The target was a DUF5615 domain-containing protein from Cyanobacteriota.

Target sequence: MRILFDQGTPAPLRRSLTAHVVSTAYEQGWSTVTNGDLIRLAEQQGFELLITTDTNLRYQQNLQERTIAILVLSTTSWPRIRAAADQVVEVVADLSAGDYCELRIP

Starting antibody Fv, with heavy (HC) and light (LC) chains each numbered sequentially: VH: QVQLVQSGAEVKKPGASVKVSCKAFGYTFTERNIHWVRQAPGQGLEWVGWINPLIGLTRYAQKFQGRVTMTRDTSISTAYMELSRLRSDDTAVYYCARGGRYFLRILDSWGQGTMVTVSS VL: DIQMTQSPSSVSASVGDRVTIACQASQYIDNKLNWYQQRPGKAPQLLIYKASNLQSGVPSRFSGSGSGTDFTLTINSLQPEDFATYYCQQGKGDPVTFGGGTKLEIK

Modelled complex:
């Protein structure tokens, strides 16, 4: 799966997602792109999943018509995300086109 | 202690609509998808669709696209399925079921079912 | 769409018997197969998720195996309450699809 991380998603998480092709918004030159534009660009470039830490995404975007899957992590904390990395890997493996999931990281 | 409680049986004429409710207890309603599955008398299980109660996102089986609408009211932890332009082959028990953790397509708790009978 | 083929469609067995039920997916579904039991007049109940994981509260005489496209539910030492219809279901993607069911009857 081709996966995009937004700016708020800790880059080290990619080490747990080696079964996939991970890119960051920084690597794509999209560091300053708004959330709506980021989703549009990601779909246009053939990304299949966006991982984000923006918990306000659901209020800002119409997701009914989107084909990209979206995973929202409830924190920007790398230590907390690292502790739940196996859970993130499991969820990513189960996502399909157009899915939307908010994963609560304890 | 997870429980899904559905509205009572309905008898409808062809061409009518039916709206079935499913009230959730014992968990945080917005954390799991609600699936709808039907079973015609003496037949197997047929998936109708799911709703994500957090954002209202829906997916329907193609067979029902254009006739089914799934909604929810998070203030009362209740999901709804409305089926329009009913015909006799829509006669079935309609179940709601809770999806697994993180939207997983595992139906780990089921409502008691709602019989919908469509007859002239 | 992923079709699920379940066999046999029915089986007669006695209390204490061992029964196996097969389920085949039309495409690779990894381990994303679930099993349900439906007793007459009741809603289905989850038995096994992700091919081999026993749902909480389900007796250990139930087990599941397989991956990819071929899956098996095994019931060891049948009890009177096990006479029911069993369904497999793929959780790989939408539309969610079920097998045609296997009715387990008392001999």
């Amino acid at each position: 799966m081709r996966i995009l991380f937004d700016q708020g998603t800790p880059a080290p998480l990619r080490r747990s997602l080696t079964a996939h092709v991970v890119s960051t918004a920084y690597e794509q030159g999209w560091s300053t792109v708004t959330n709506g534009d980021l989703i549009r660009l990601a779909e246009q470039q053939g990304f299949e999943l966006l991982i984000t830490t923006d918990t306000n995404l659901r209020y800002q975007q119409n997701l009914q018509e989107r084909t990209i899957a979206i995973l929202v992590l409830s924190t920007t904390s790398w230590p907390r995300i690292r502790a739940a990395a196996d859970q993130v890997v499991e969820v990513v493996a189960d996502l399909s086109a157009g899915d939307y999931c908010e994963l609560r990281i304890p | 202690q997870v429980q899904l409680v559905q509205s009572g049986a309905e008898v409808k004429k062809p061409g009518a609509s039916v709206k079935v409710s499913c009230k959730a207890f014992g968990y945080t309603f917005t954390e799991r998808n609600i699936h709808w599955v039907r079973q015609a008398p003496g037949q197997g299980l047929e998936w109708v669709g799911w709703i994500n109660p957090l954002i209202g996102l829906t997916r329907y089986a193609q067979k029902f696209q254009g006739r089914v609408t799934m909604t929810r009211d998070t203030s009362i932890s209740t999901a709804y399925m409305e089926l329009s332009r009913l015909r006799s082959d829509d006669t079935a028990v309609y179940y709601c079921a809770r999806g697994g953790r993180y939207f997983l397509r595992i139906l780990d708790s089921w409502g008691q079912g709602t019989m919908v009978t469509v007859s002239s | 769409d992923i079709q699920m083929t379940q066999s046999p469609s029915s089986v007669s067995a006695s209390v204490g018997d061992r029964v196996t039920i097969a389920c085949q997916a039309s495409q690779y579904i990894d381990n994303k197969l679930n099993w349900y039991q439906q007793r007459p007049g009741k809603a289905p109940q989850l038995l096994i998720y992700k091919a081999s994981n026993l749902q909480s509260g389900v007796p250990s005489r139930f087990s599941g195996s397989g991956s990819g496209t071929d899956f098996t539910l095994t019931i060891n030492s049948l009890q009177p309450e096990d006479f029911a219809t069993y369904y497999c279901q793929q959780g790989k993607g939408d539309p969610v699809t079920f097998g045609g069911g296997t009715k387990l009857e008392i001999k």

All structures, and all judgments of whether a mutation strengthened, weakened or preserved binding, were computed rather than measured.

## Variant 1: HC R59->T

Threonine replaced HC R59, a CDR-H2 residue that hydrogen-bonded to the backbone of target G98. The variant scored far below the starting design and was dropped. It could not be placed reliably on the target, possibly because threonine is too short to reach that loop backbone.

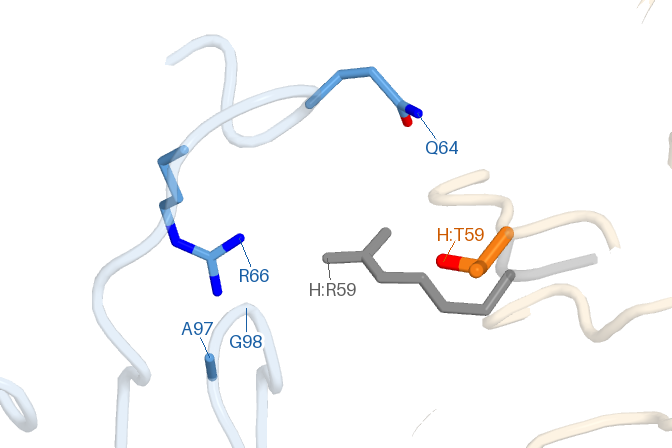
HC R59->T is shown with target Q64, R66, A97 and G98, with the old side chain gray, the new one orange and target residues blue. The close-ups each come from a single predicted structure, whose polar contacts are dashed; the text follows the consensus of the predictions, so the two can differ.

## Variant 2: HC E31->D

HC E31 in CDR-H1, which had no consistent target contact, was shortened to aspartate. Predicted affinity was essentially unchanged, and the starting design was kept. HC D31 formed a salt bridge with target R104, and HC R59 gained a hydrogen bond to the target Q64 backbone. The cost of desolvating these groups may have offset their new interactions.

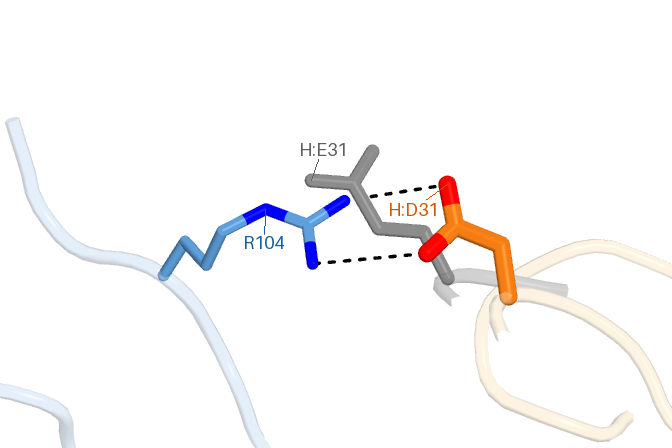
HC E31->D is shown with target R104.

## Variant 3: LC K32->N

In CDR-L1, LC K32 lay against target D94 and formed a salt bridge with it. Its mutation to asparagine was expected to reduce affinity sharply and was rejected. No dependable binding mode emerged, suggesting that a shorter, neutral amide could not replace lysine beside this acidic helix residue.

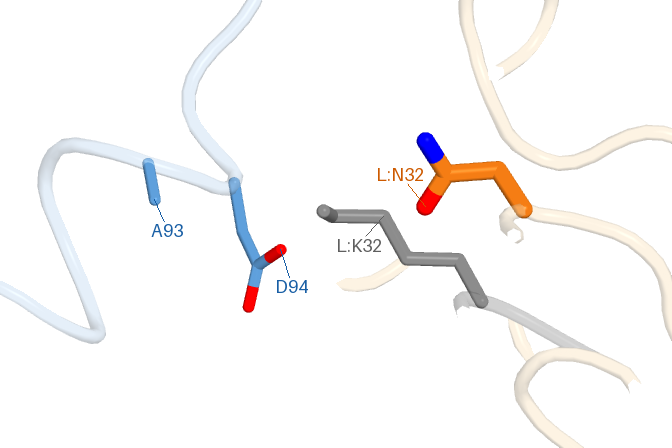
LC K32->N is shown with target A93 and D94.

## Variant 4: HC G56->N

Asparagine was introduced at HC G56 in CDR-H2, which only grazed target Q64. This variant scored level with the starting design and was not retained. The asparagine also made only marginal contact with Q64, which may explain the tolerance. New hydrogen bonds from HC R59 and LC K32 to the backbones of target Q64 and D94, respectively, brought no evident benefit.

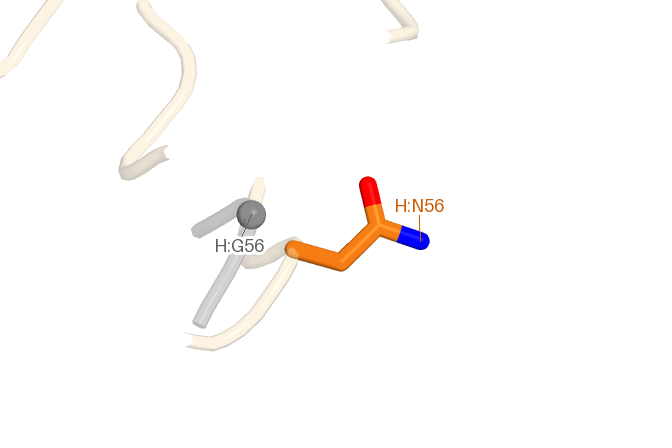
HC G56->N is shown with no target residue near enough to draw.

## Variant 5: HC Y102->A

HC Y102 in CDR-H3 hydrogen-bonded to target Q87 and rested against target V91, C101 and L103. Truncation to alanine was expected to hurt binding severely, so tyrosine stayed. The modelled complex became uncertain, probably because a methyl group could not cover this nonpolar patch between helix and strand.

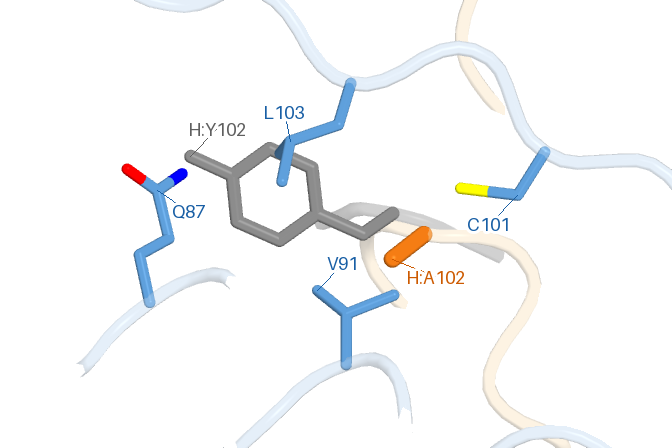
HC Y102->A is shown with target Q87, V91, C101 and L103.

## Variant 6: HC R59->I

Isoleucine took the place of HC R59, the hydrogen-bond donor to the target G98 backbone. The result scored far below the starting design and was discarded. Its position on the target was unresolved. Isoleucine offers nonpolar bulk but no side-chain donor, so it presumably could not take over the arginine's role.

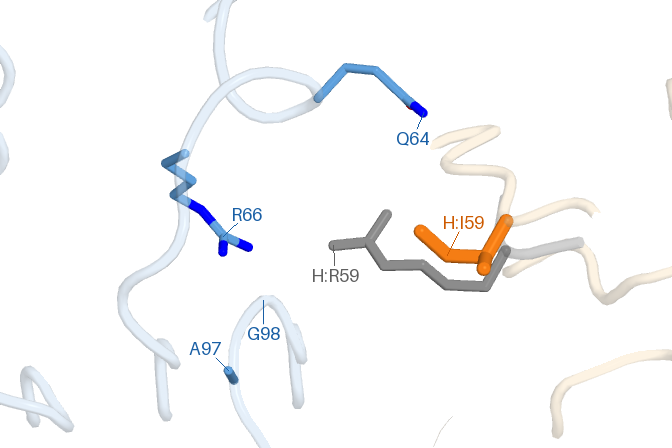
HC R59->I is shown with target Q64, R66, A97 and G98.

## Variant 7: HC R105->L

This mutation put leucine at HC R105, the CDR-H3 residue that formed a salt bridge with target D99. A large loss of affinity was expected, and arginine was kept. The prediction gave no trustworthy interface, but leucine would likely leave the target carboxylate without a compensating charge.

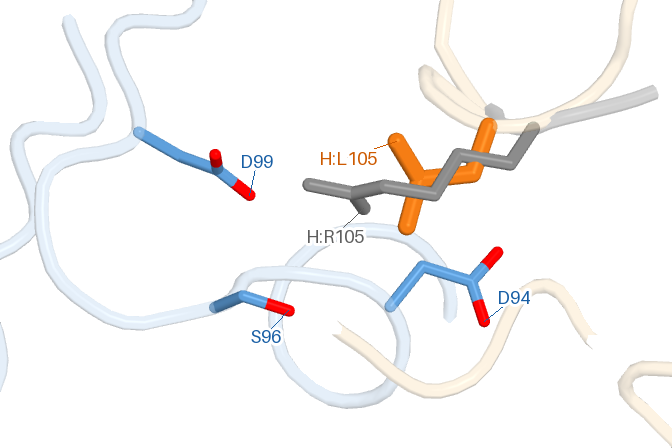
HC R105->L is shown with target D94, S96 and D99.

## Variant 8: LC K92->R

LC K92 in CDR-L3, whose backbone hydrogen-bonded to target S96, became arginine. The exchange was expected neither to help nor to hurt and was not adopted. The hydrogen bond persisted, consistent with a main-chain contact that either basic residue could supply.

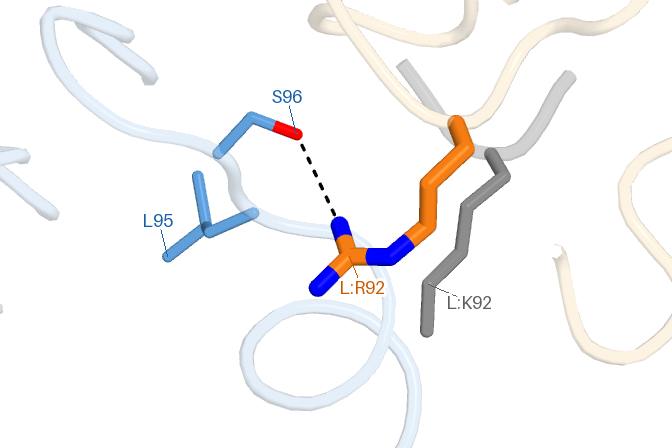
LC K92->R is shown with target L95 and S96.

## Variant 9: HC R59->G

Mutation to glycine removed the HC R59 side chain that reached the target G98 backbone. The variant scored far below the starting design, which remained the best design so far. As with threonine and isoleucine, no reliable complex was obtained. Together, these replacements suggested a need for arginine's reach, hydrogen-bond donors or charge.

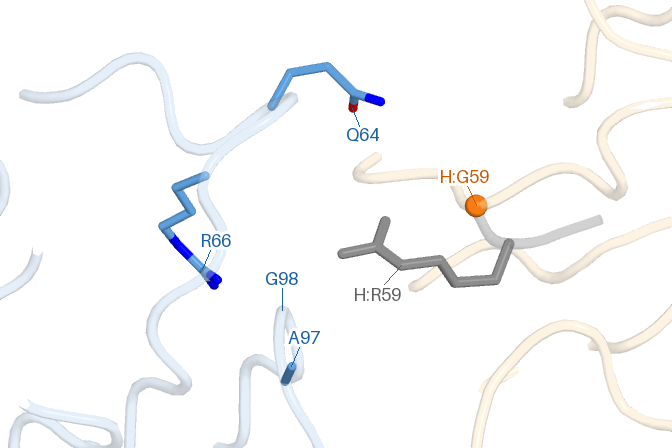
HC R59->G is shown with target Q64, R66, A97 and G98.

## Variant 10: HC R101->Q

Glutamine replaced HC R101, a CDR-H3 residue without a persistent target contact. The mutation was expected to enhance affinity greatly, and this variant became the best design so far.

HC Q101 only brushed target C101, but its neighbors shifted. HC F103 gained contact with target E90 and lost it with C101. HC L104 exchanged packing against target D94 for a hydrogen bond to it through its own backbone, and also met target D99. LC K50 lost its salt bridge to target D94. The benefit may therefore have been indirect, arising from a better-seated loop or less positive charge near target R104.

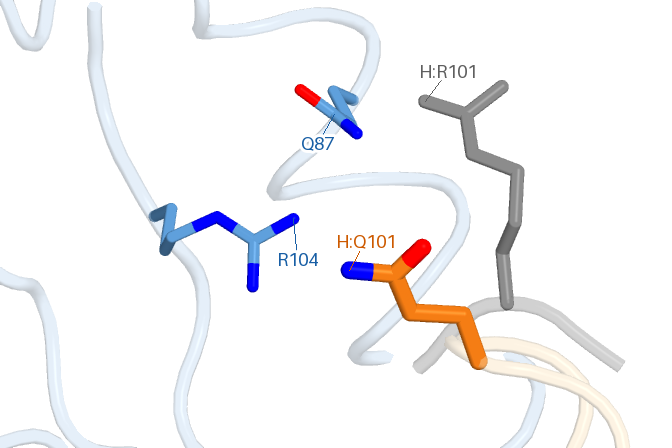
HC R101->Q is shown with target Q87 and R104.

## Variant 11: HC I55->V

With HC Q101 carried forward, HC I55 in CDR-H2 contacted target R58, L63 and Y100. Trimming it to valine left predicted affinity about the same, and isoleucine was retained. Valine touched the same residues, so the extra carbon appeared dispensable.

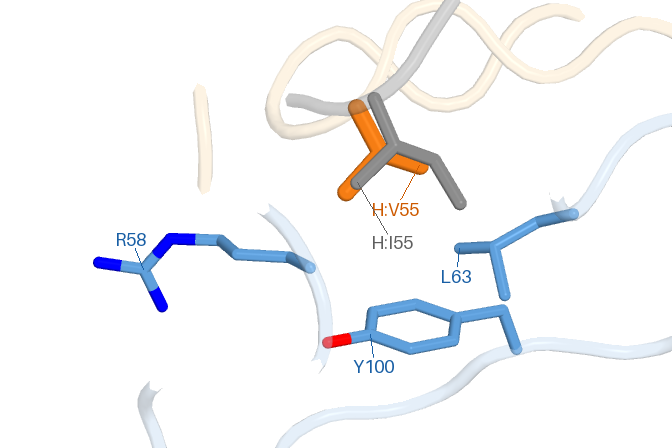
HC I55->V is shown with target R58, L63 and Y100.

## Variant 12: HC Q101->Y

HC Q101, in light contact with target C101, was changed to tyrosine. The variant scored on a par with the best design so far, which kept glutamine. Tyrosine lay against target L103 and hydrogen-bonded to the target R104 backbone. The similar performance of such different neutral residues suggested that removing arginine mattered more than adding contacts here.

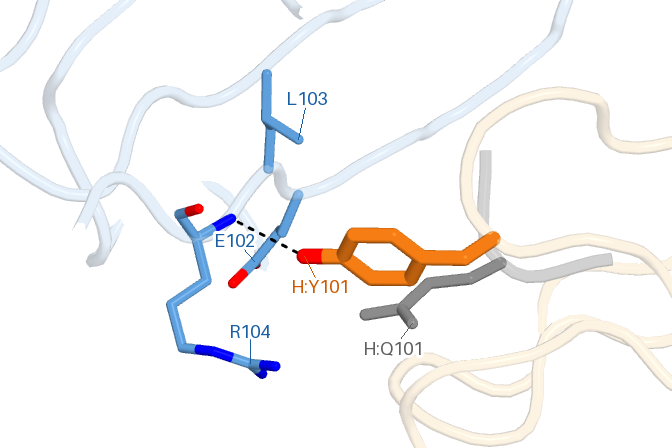
HC Q101->Y is shown with target E102, L103 and R104.

## Variant 13: HC Y102->H

Histidine was substituted for HC Y102, which now sat against target V91 and L103. This was expected to reduce affinity substantially and was rejected.

Histidine kept both contacts, but HC F103 lost target E90 and D94 while regaining C101, and HC L104 reverted from hydrogen bonding to packing against target D94. HC R59 gained a bond to the target Q64 backbone. Taken with the alanine result, this suggested that a large, more hydrophobic ring was needed to cover the patch and position CDR-H3.

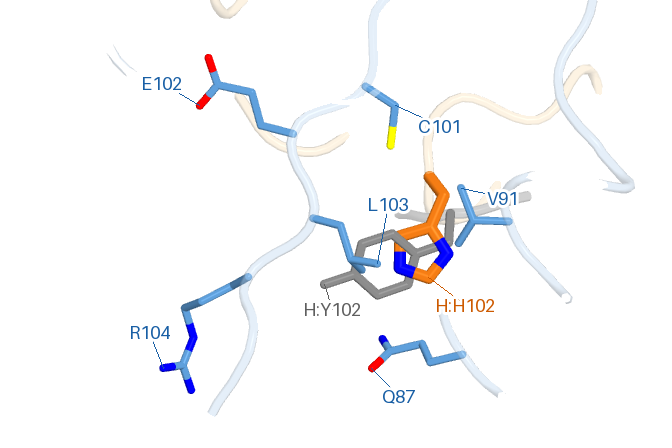
HC Y102->H is shown with target Q87, V91, C101, E102, L103 and R104.

## Variant 14: HC R32->H

HC R32 in CDR-H1, which made no sustained target contact, was mutated to histidine. The variant scored above the best design so far and replaced it.

Histidine had no stable target partner either. Elsewhere, HC Y102 gained contact with target C101 and a hydrogen bond to the target R104 backbone. Target S96 acquired a hydrogen bond from HC R105 and lost the one with LC K92. An indirect effect on CDR-H3 was plausible, although the contacts did not establish a cause.

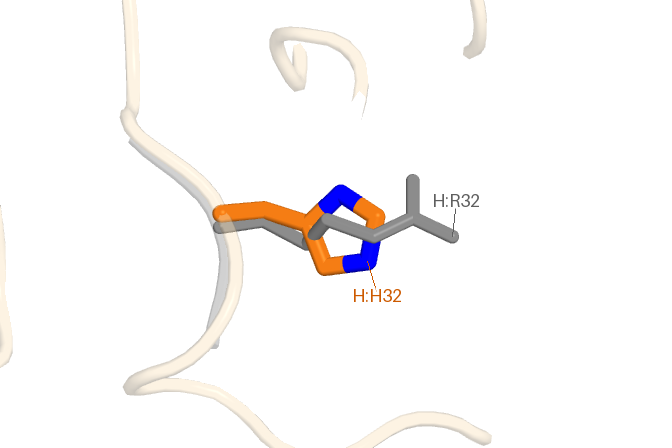
HC R32->H is shown with no target residue close enough to include.

## Variant 15: HC T58->N

In the design carrying HC H32 and Q101, asparagine replaced HC T58, a CDR-H2 residue hydrogen-bonded to target Q64 through both backbone and side chain. No appreciable change in affinity was expected, and threonine stayed. Asparagine preserved both bonds, while HC L57 gained contact with target L63. Either small polar residue apparently suited this site.

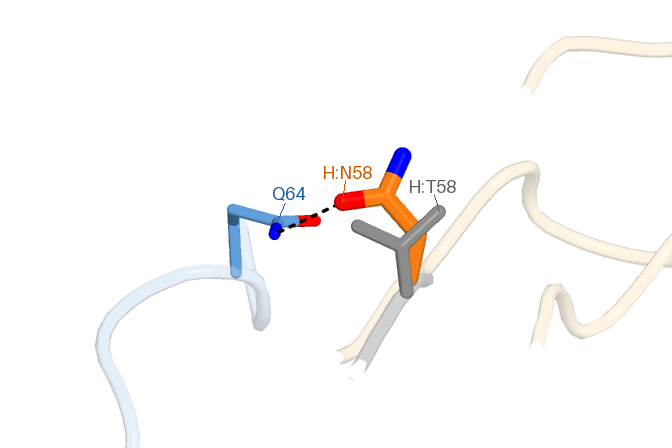
HC T58->N is shown with target Q64.

## Variant 16: HC F103->Y

HC F103 in CDR-H3 lay against target E90 and D94. Its tyrosine variant scored about even with the best design so far and was not carried forward. The ring stayed against target D94 and the hydroxyl hydrogen-bonded to E90, perhaps merely replacing a bond to water.

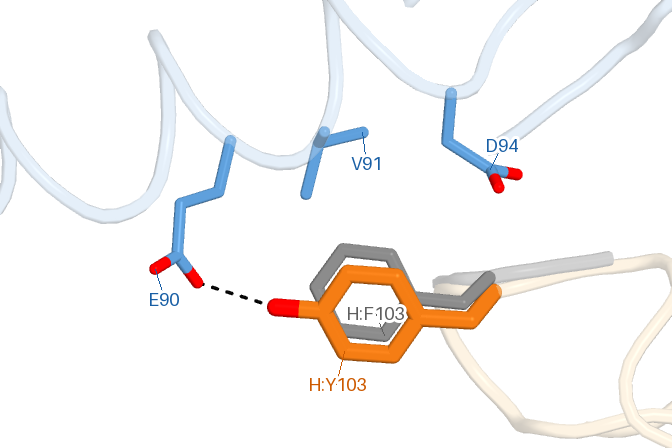
HC F103->Y is shown with target E90, V91 and D94.

## Variant 17: HC L57->T

Threonine replaced HC L57, which leaned on target Q64 from CDR-H2. The predicted effect was neutral, so leucine was kept. Threonine still touched Q64, but HC T58 lost its hydrogen bonds to that residue. New packing of HC L54 against target Y100 and LC K32 against target D94 may have compensated.

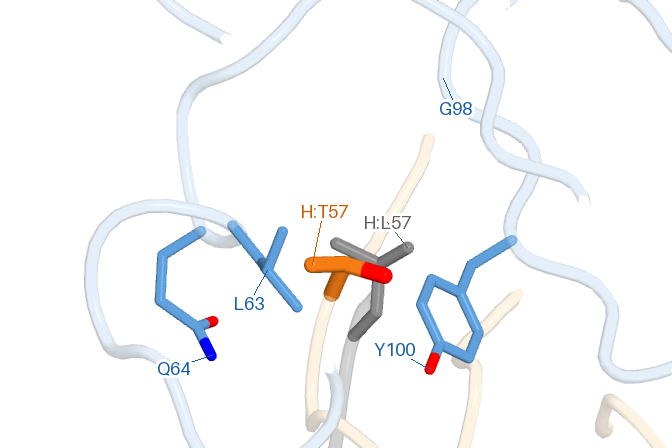
HC L57->T is shown with target L63, Q64, G98 and Y100.

## Final design and target preferences

The best design overall combined HC R101->Q with HC R32->H. It scored far above the starting design, and its interface was predicted with confidence.

Final sequence: VH: QVQLVQSGAEVKKPGASVKVSCKAFGYTFTEHNIHWVRQAPGQGLEWVGWINPLIGLTRYAQKFQGRVTMTRDTSISTAYMELSRLRSDDTAVYYCARGGQYFLRILDSWGQGTMVTVSS VL: DIQMTQSPSSVSASVGDRVTIACQASQYIDNKLNWYQQRPGKAPQLLIYKASNLQSGVPSRFSGSGSGTDFTLTINSLQPEDFATYYCQQGKGDPVTFGGGTKLEIK

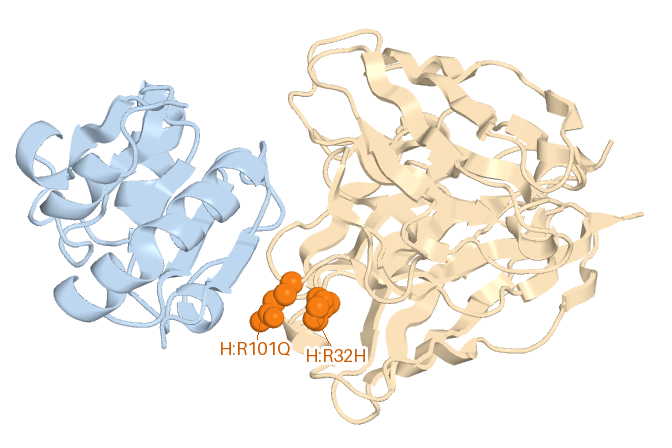
The final complex is shown with the target pale blue, the binder pale orange and the mutated HC H32 and Q101 side chains as orange spheres.

The predictions favored a large aromatic residue at HC 102, over target V91, C101 and L103, together with long basic side chains at HC 59, HC 105 and LC 32. In the final model, HC R105 engaged target D99 and S96, while HC R59 and LC K32 hydrogen-bonded to the backbones of target A97 and A93, respectively. HC F103 and L104 added contacts around target D94, and CDR-H2 covered target R58, Q64, Y100 and E102.

There was latitude for isoleucine or valine at HC 55, leucine or threonine at HC 57, threonine or asparagine at HC 58, and phenylalanine or tyrosine at HC 103. Both gains came from replacing arginines that lacked a steady target partner, with glutamine (or, comparably, tyrosine) preferred at HC 101 and histidine at HC 32. The predictions argued against shrinking HC Y102 or putting shorter, neutral residues in place of HC R59, HC R105 or LC K32, and an added hydrogen bond or salt bridge did not by itself ensure higher predicted affinity.